Biochemist: The target is pyrrolidone-carboxylate peptidase 1: MKTVLITAFEPFDGEAINPSWESVRQLQNQQLSGAHIETRQLPCVFNTSLTCLYAAIDEIQPELVIAVGQAGGRPDITVERIAININDARIPDNQGNQPIDTPIVATGPAAYFSTLPIKAIVSGLQTAGVPASISQSAGTYICNHVMYGLLHHLALTYPKVRGGLVRGGFIHIPYLPEQAVKHPGTPSMALETITMALKIAINQALENSGDIAISGGMTH

The starting binder is: SDEEIMSPQELKKVLRALERADGDGDDDDDDDDEAAFAAAFEANPGRNVITAQELRELLRALQQ

Predicted structure:
Amino acid sequence: MKTVLITAFEPFDGEAINPSWESVRQLQNQQLSGAHIETRQLPCVFNTSLTCLYAAIDEIQPELVIAVGQAGGRPDITVERIAININDARIPDNQGNQPIDTPIVATGPAAYFSTLPIKAIVSGLQTAGVPASISQSAGTYICNHVMYGLLHHLALTYPKVRGGLVRGGFIHIPYLPEQAVKHPGTPSMALETITMALKIAINQALENSGDIAISGGMTH
Amino acid sequence: SDEEIMSPQELKKVLRALERADGDGDDDDDDDDEAAFAAAFEANPGRNVITAQELRELLRALQQ
């Protein structure tokens, strides 16, 4: 049976909750499109988040990994196209680290594209009535850090032991309404809508696992 | 080689271009940006890693 790993983050920056965990934890032990769903909550800590992620991947041996993070201020579910090899943190993480202008992987490539079928995911979400778009920047904080480190790890290590590619990427989600109350004028999305959106994203990723080879401006 | 590693300053230029492509522009810019991303992807079919040279080329395309 295929296994999907979906990750989320702990609360950070004074928030009592993280919408990524509140939504992702709803999916634990579910089956979608014949795949079993495993969920993990990552610390909002540079480097430690990746150590935890890599340990979870090794334990679970997933065919698909989607990391989910909060993007306060964005009205859409946003599917990240690209992760870049830089930490440039505007605030400290949950352990007081604030890397500025450092590489995520010192000798790593400049960037990675997501290996998710990002256009299919956005199209599926829009068809279901969920506001969604492709994002070209995951920022320079923990979310980009985790996306880059995930894609680097999958490219170098994991697919060799499974006989095929393990695909991965990052999805940003809006604040929940109870968070937006504390940030007047900020967009939000109901927990139930976000949870449905994540299920659609997983289904699209499982249905379009070959999509990278043909997508976009696509063909080779 | 040195072409595989970009300075933080250069990466931040890429970041700013990516952020403009995210939709502070309008719908007309979205078509040009999508063509730039498609060109970068087609240069290396079957892999998702982006070299420093490819990212510099993408930056130039996004700034035009």

Structural biologist: The structures and binding changes we discuss all come from computation, not measurement.

Biochemist: What's your estimate of whether P8K/E42L strengthens, weakens or preserves binding?

Structural biologist: Weakens it greatly, by this estimate. Binder P8, in helix 1, rests against target D101, while E42, in helix 2, has no steady partner. The variant cannot be placed reliably, so contacts don't explain the drop.

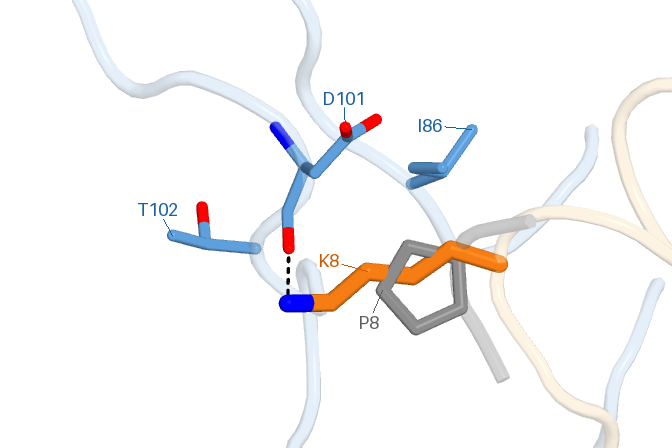
P8K near target I86, D101 and T102, with the old side chain gray, the new orange and target residues blue. Throughout, dashed lines are the polar contacts of just the one model drawn; the discussion ignores those that don't recur across predictions.

Biochemist: How does P8R/F37Y stack up against the working design?

Structural biologist: Far behind in predicted binding. R8 still touches target D101. Y37, in helix 2, keeps phenylalanine's packing on target R81 and Q136, adding I82 and a hydrogen bond to Q136. But binder I50 loses target I82 and a backbone bond to A110, which may outweigh those gains.

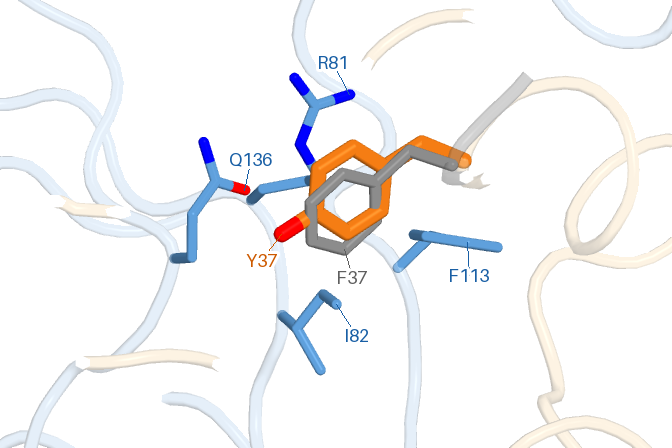
F37Y with target R81, I82, F113 and Q136.

Biochemist: Does F41L/E42L tighten or loosen the grip?

Structural biologist: Loosens it sharply in the prediction, leaving no dependable pose. Binder F41 lay against target F113, an aromatic pairing leucine may not replace, though E42L could also be responsible.

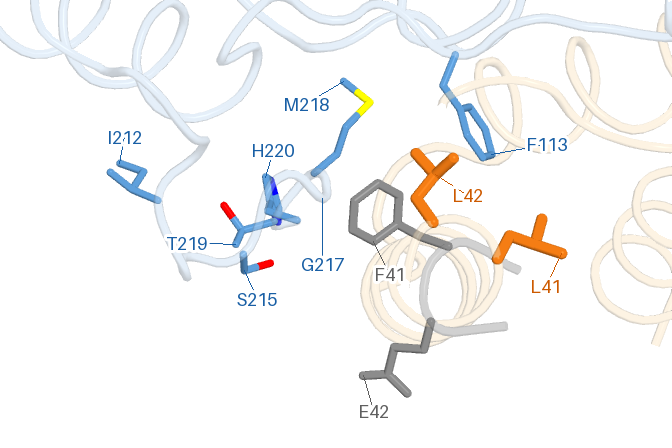
F41L/E42L with target F113, I212, S215 and G217 through H220.

Biochemist: What would you estimate for M6L/E42A?

Structural biologist: Binding is preserved, by this estimate, and we keep the starting design. Binder loop residue M6 packs on target A110, which leucine only grazes. A42, like the glutamate, has no steady partner. Neither original side chain seems essential.

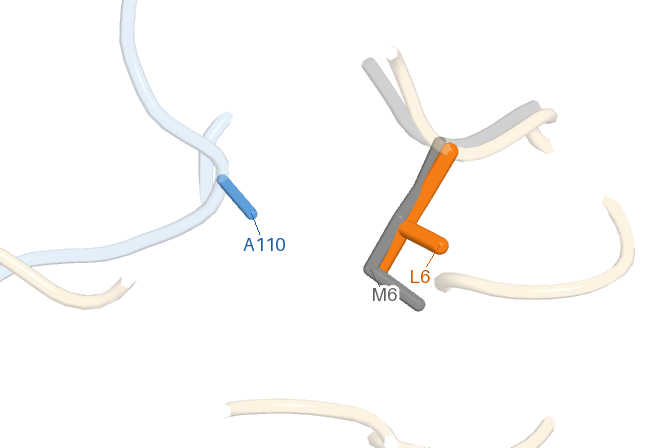
M6L with target A110.

Biochemist: How does E4M/E42V compare?

Structural biologist: Behind in predicted binding. Neither position holds the target steadily, before or after, and binder A21 actually gains contact with target Q136. The contacts leave this loss unexplained.

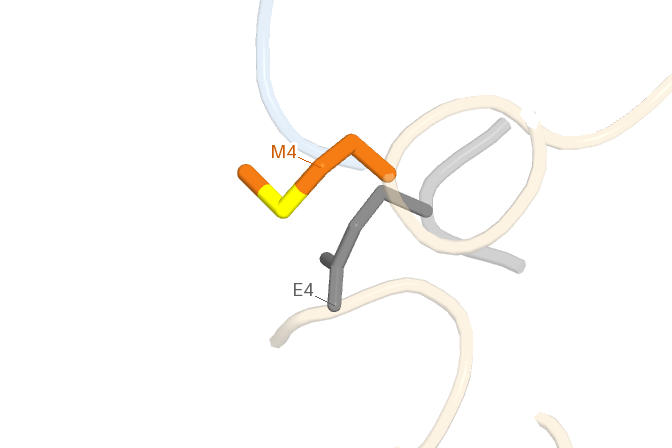
E4M, with no target residue close enough to draw.

Biochemist: Does L18I/F37M strengthen or weaken the grip?

Structural biologist: Weakens it greatly, the model says. Binder L18, in helix 1, reaches target I82, I84 and Q136, while isoleucine keeps only Q136. M37 merely brushes the surface the ring covered. Despite new contacts elsewhere, shape seems to matter as well as hydrophobicity.

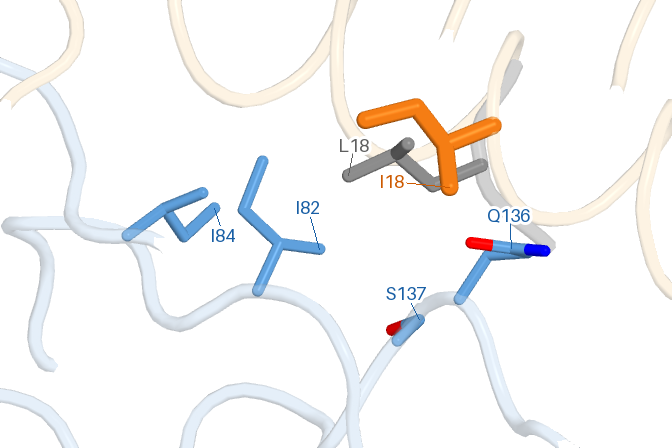
L18I with target I82, I84, Q136 and S137.

Biochemist: What's your estimate for I5K/I50F?

Structural biologist: Much weaker predicted binding, with no trustworthy pose. Binder I5 only skims target A106. Loop residue I50, however, nestles among target I82, A111, Y112 and F113, with backbone hydrogen bonds to A110 and A111. A ring might crowd that site.

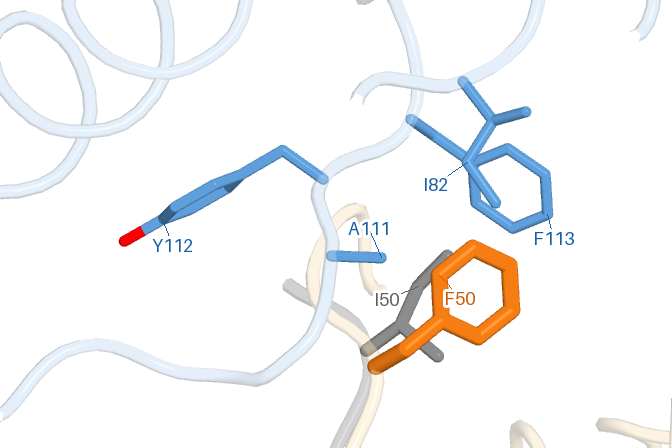
I50F with target I82, A111, Y112 and F113.

Biochemist: Where does E34W/F37T stand against the working design?

Structural biologist: Far behind, as modelled. Binder E34, in helix 2, forms salt bridges with target R81 and K119. Tryptophan trades these for packing on R81, I82 and F113 and a hydrogen bond to Q136. T37 rests only on target F113. The added bulk apparently cannot compensate for losing both charge and the original ring.

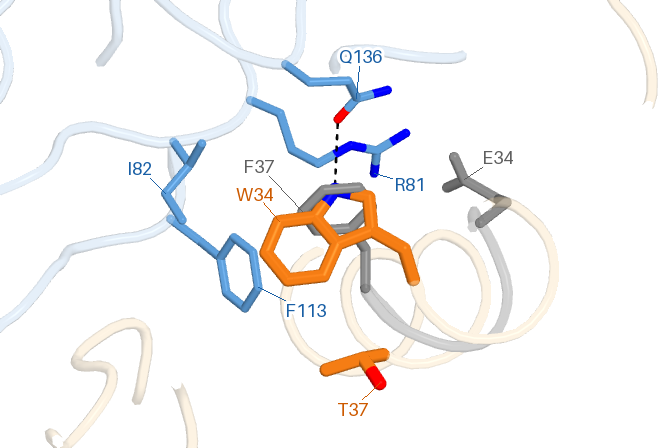
E34W/F37T with target R81, I82, F113 and Q136, the old binder laid onto the new pose.

Biochemist: What does L18R/I50T do to the grip?

Structural biologist: Weakens it severely in the prediction, and the pose becomes uncertain. Both original side chains pack on target I82, and that greasy surface probably suits neither a charge nor a small polar group.

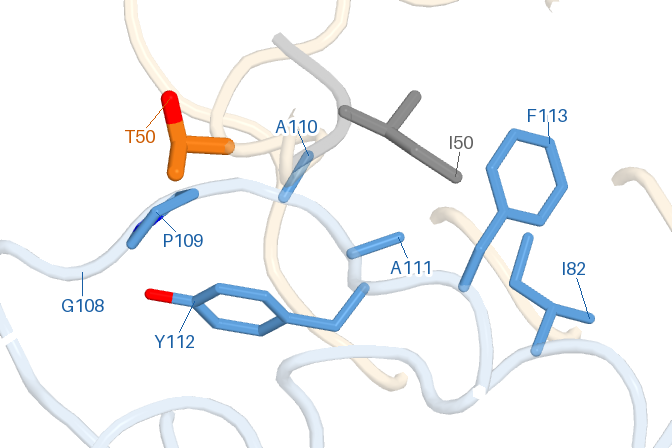
I50T with target I82 and G108 through F113, the variant laid onto the earlier design's pose.

Biochemist: Would you expect M6K/E42K to preserve binding?

Structural biologist: No, it is predicted to fall steeply, with no credible pose. Lysine replaces the methionine against target A110 and reverses the charge at binder position 42. Both positions tolerated uncharged replacements, so added positive charge may be the trouble.

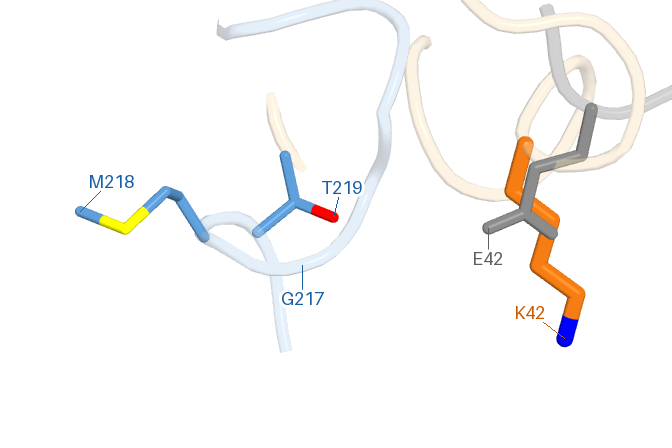
E42K with target G217, M218 and T219.

Biochemist: How does L11A/F37N stack up?

Structural biologist: Far behind in predicted binding, with no settled pose. Binder L11, in helix 1, covers target I86, and F37 covers R81 and Q136. Shrinking both presumably removes too much packing.

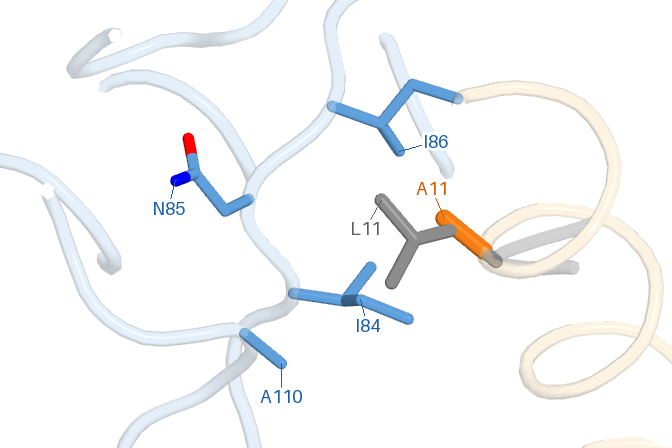
L11A with target I84, N85, I86 and A110.

Biochemist: Does F37D/A52G tighten or loosen the grip?

Structural biologist: Loosens it greatly in the model, which finds no convincing placement. Aspartate might seem suited to target R81, but it sacrifices the ring. Binder A52 only grazes target A110, though glycine could destabilize helix 3.

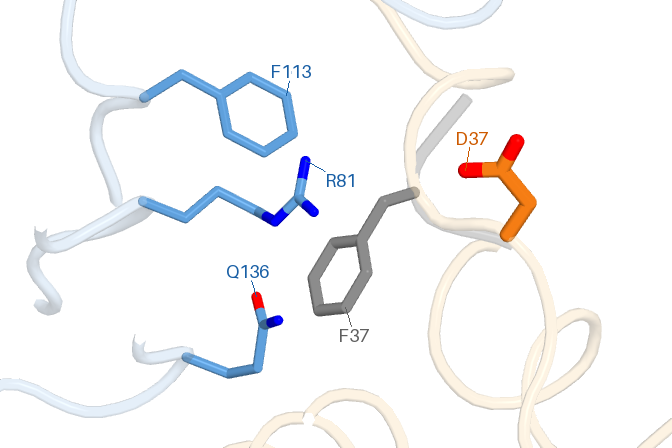
F37D with target R81, F113 and Q136, the variant laid onto the earlier design's pose.

Biochemist: What's your estimate for D24N/A40L?

Structural biologist: Stronger binding, by this estimate, so it becomes the working design. Binder position 24 has no steady partner either way. In helix 2, A40 scarcely reaches target F113, whereas leucine packs against it. Binder F41, N44 and R47 also gain contacts with target R162. Better coverage of the ring is a plausible cause, though neither swap is tested alone.

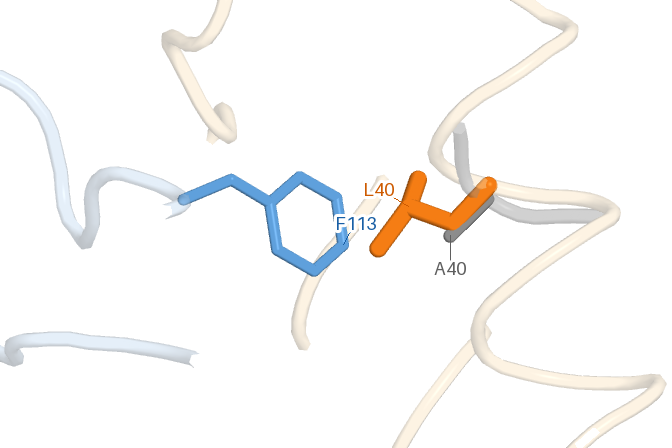
A40L with target F113.

Biochemist: How does A21Y/E34Q compare with that?

Structural biologist: Behind it in predicted binding. Binder Y21 touches target Q136, as alanine did. Q34 keeps glutamate's size but loses the salt bridges to target R81 and K119, suggesting the charge matters. Binder L18 also slips off target I82.

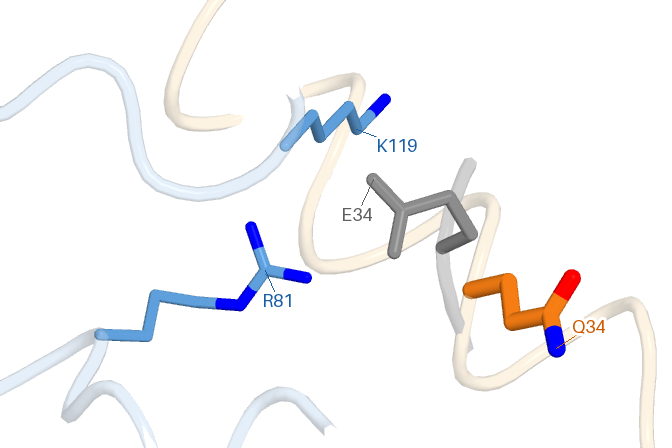
E34Q with target R81 and K119.

Biochemist: Does P8Y/L15V change the grip?

Structural biologist: It is essentially unchanged in the prediction, so the working design stands. Y8 extends beyond target D101 to I86, T102 and P103, and V15 keeps leucine's contacts with target I84 and T140. Losses elsewhere, including binder K12's packing on target D88, may offset the gains.

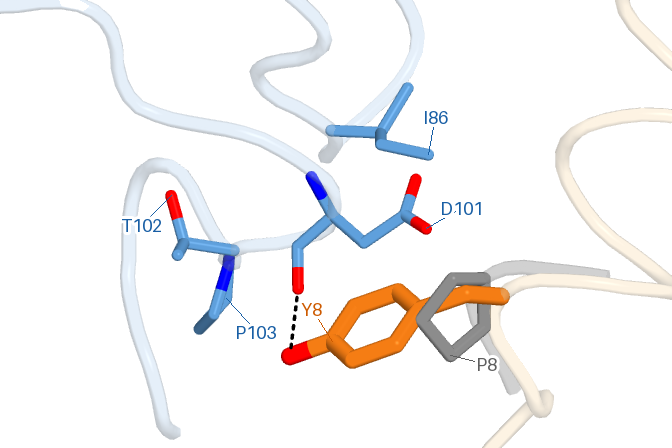
P8Y with target I86, D101, T102 and P103.

Biochemist: And your estimate for L11Y/G25R?

Structural biologist: Strengthens binding, by this estimate, and both swaps are kept. Y11 retains target I86, adds I84, N85 and A110, and hydrogen-bonds to A110's backbone. Farther along helix 1, where glycine had no steady partner, R25 lies against target S133 and bonds to I134's backbone. Together these seem to outweigh losing the bonds from binder K12 to target D88 and binder D22 to target S135.

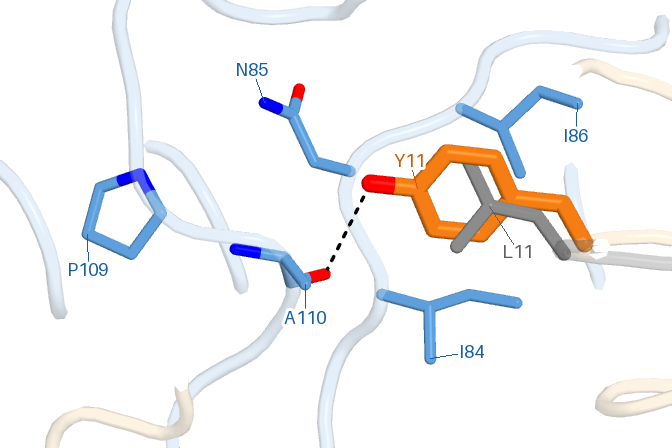
L11Y with target I84, N85, I86, P109 and A110.

Biochemist: Which design comes out best overall?

Structural biologist: The one carrying L11Y/D24N/G25R/A40L, predicted to bind better than the start: SDEEIMSPQEYKKVLRALERADGNRDDDDDDDDEAAFAALFEANPGRNVITAQELRELLRALQQ

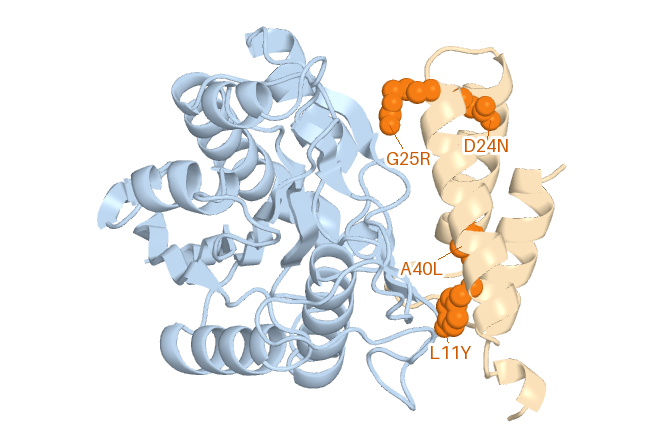
The final complex, target pale blue and binder pale orange, with side chains that differ from the start as orange spheres.

Biochemist: So what does this target want from a binder?

Structural biologist: The predictions favor well-fitted hydrophobic side chains over target I82, I84, I86 and F113: binder L18, F37, L40 and I50, plus Y11, whose hydroxyl can also reach the target's backbone. Binder N48 and I50 pair with the backbone of target A110, A111 and F113. For polar contacts, they favor an acid at binder 34 facing target R81 and K119, K12 facing target D101, and D22 and R25 bonding to the backbone around target I134 to S137.

Binder positions 6, 8, 15 and 42 accept some uncharged replacements. The predictions argue against positive charge at 6, 8 or 42, removing the acid at 34, and replacing L18, F37 or I50. Since every swap came paired with another, these single-position preferences remain inferences.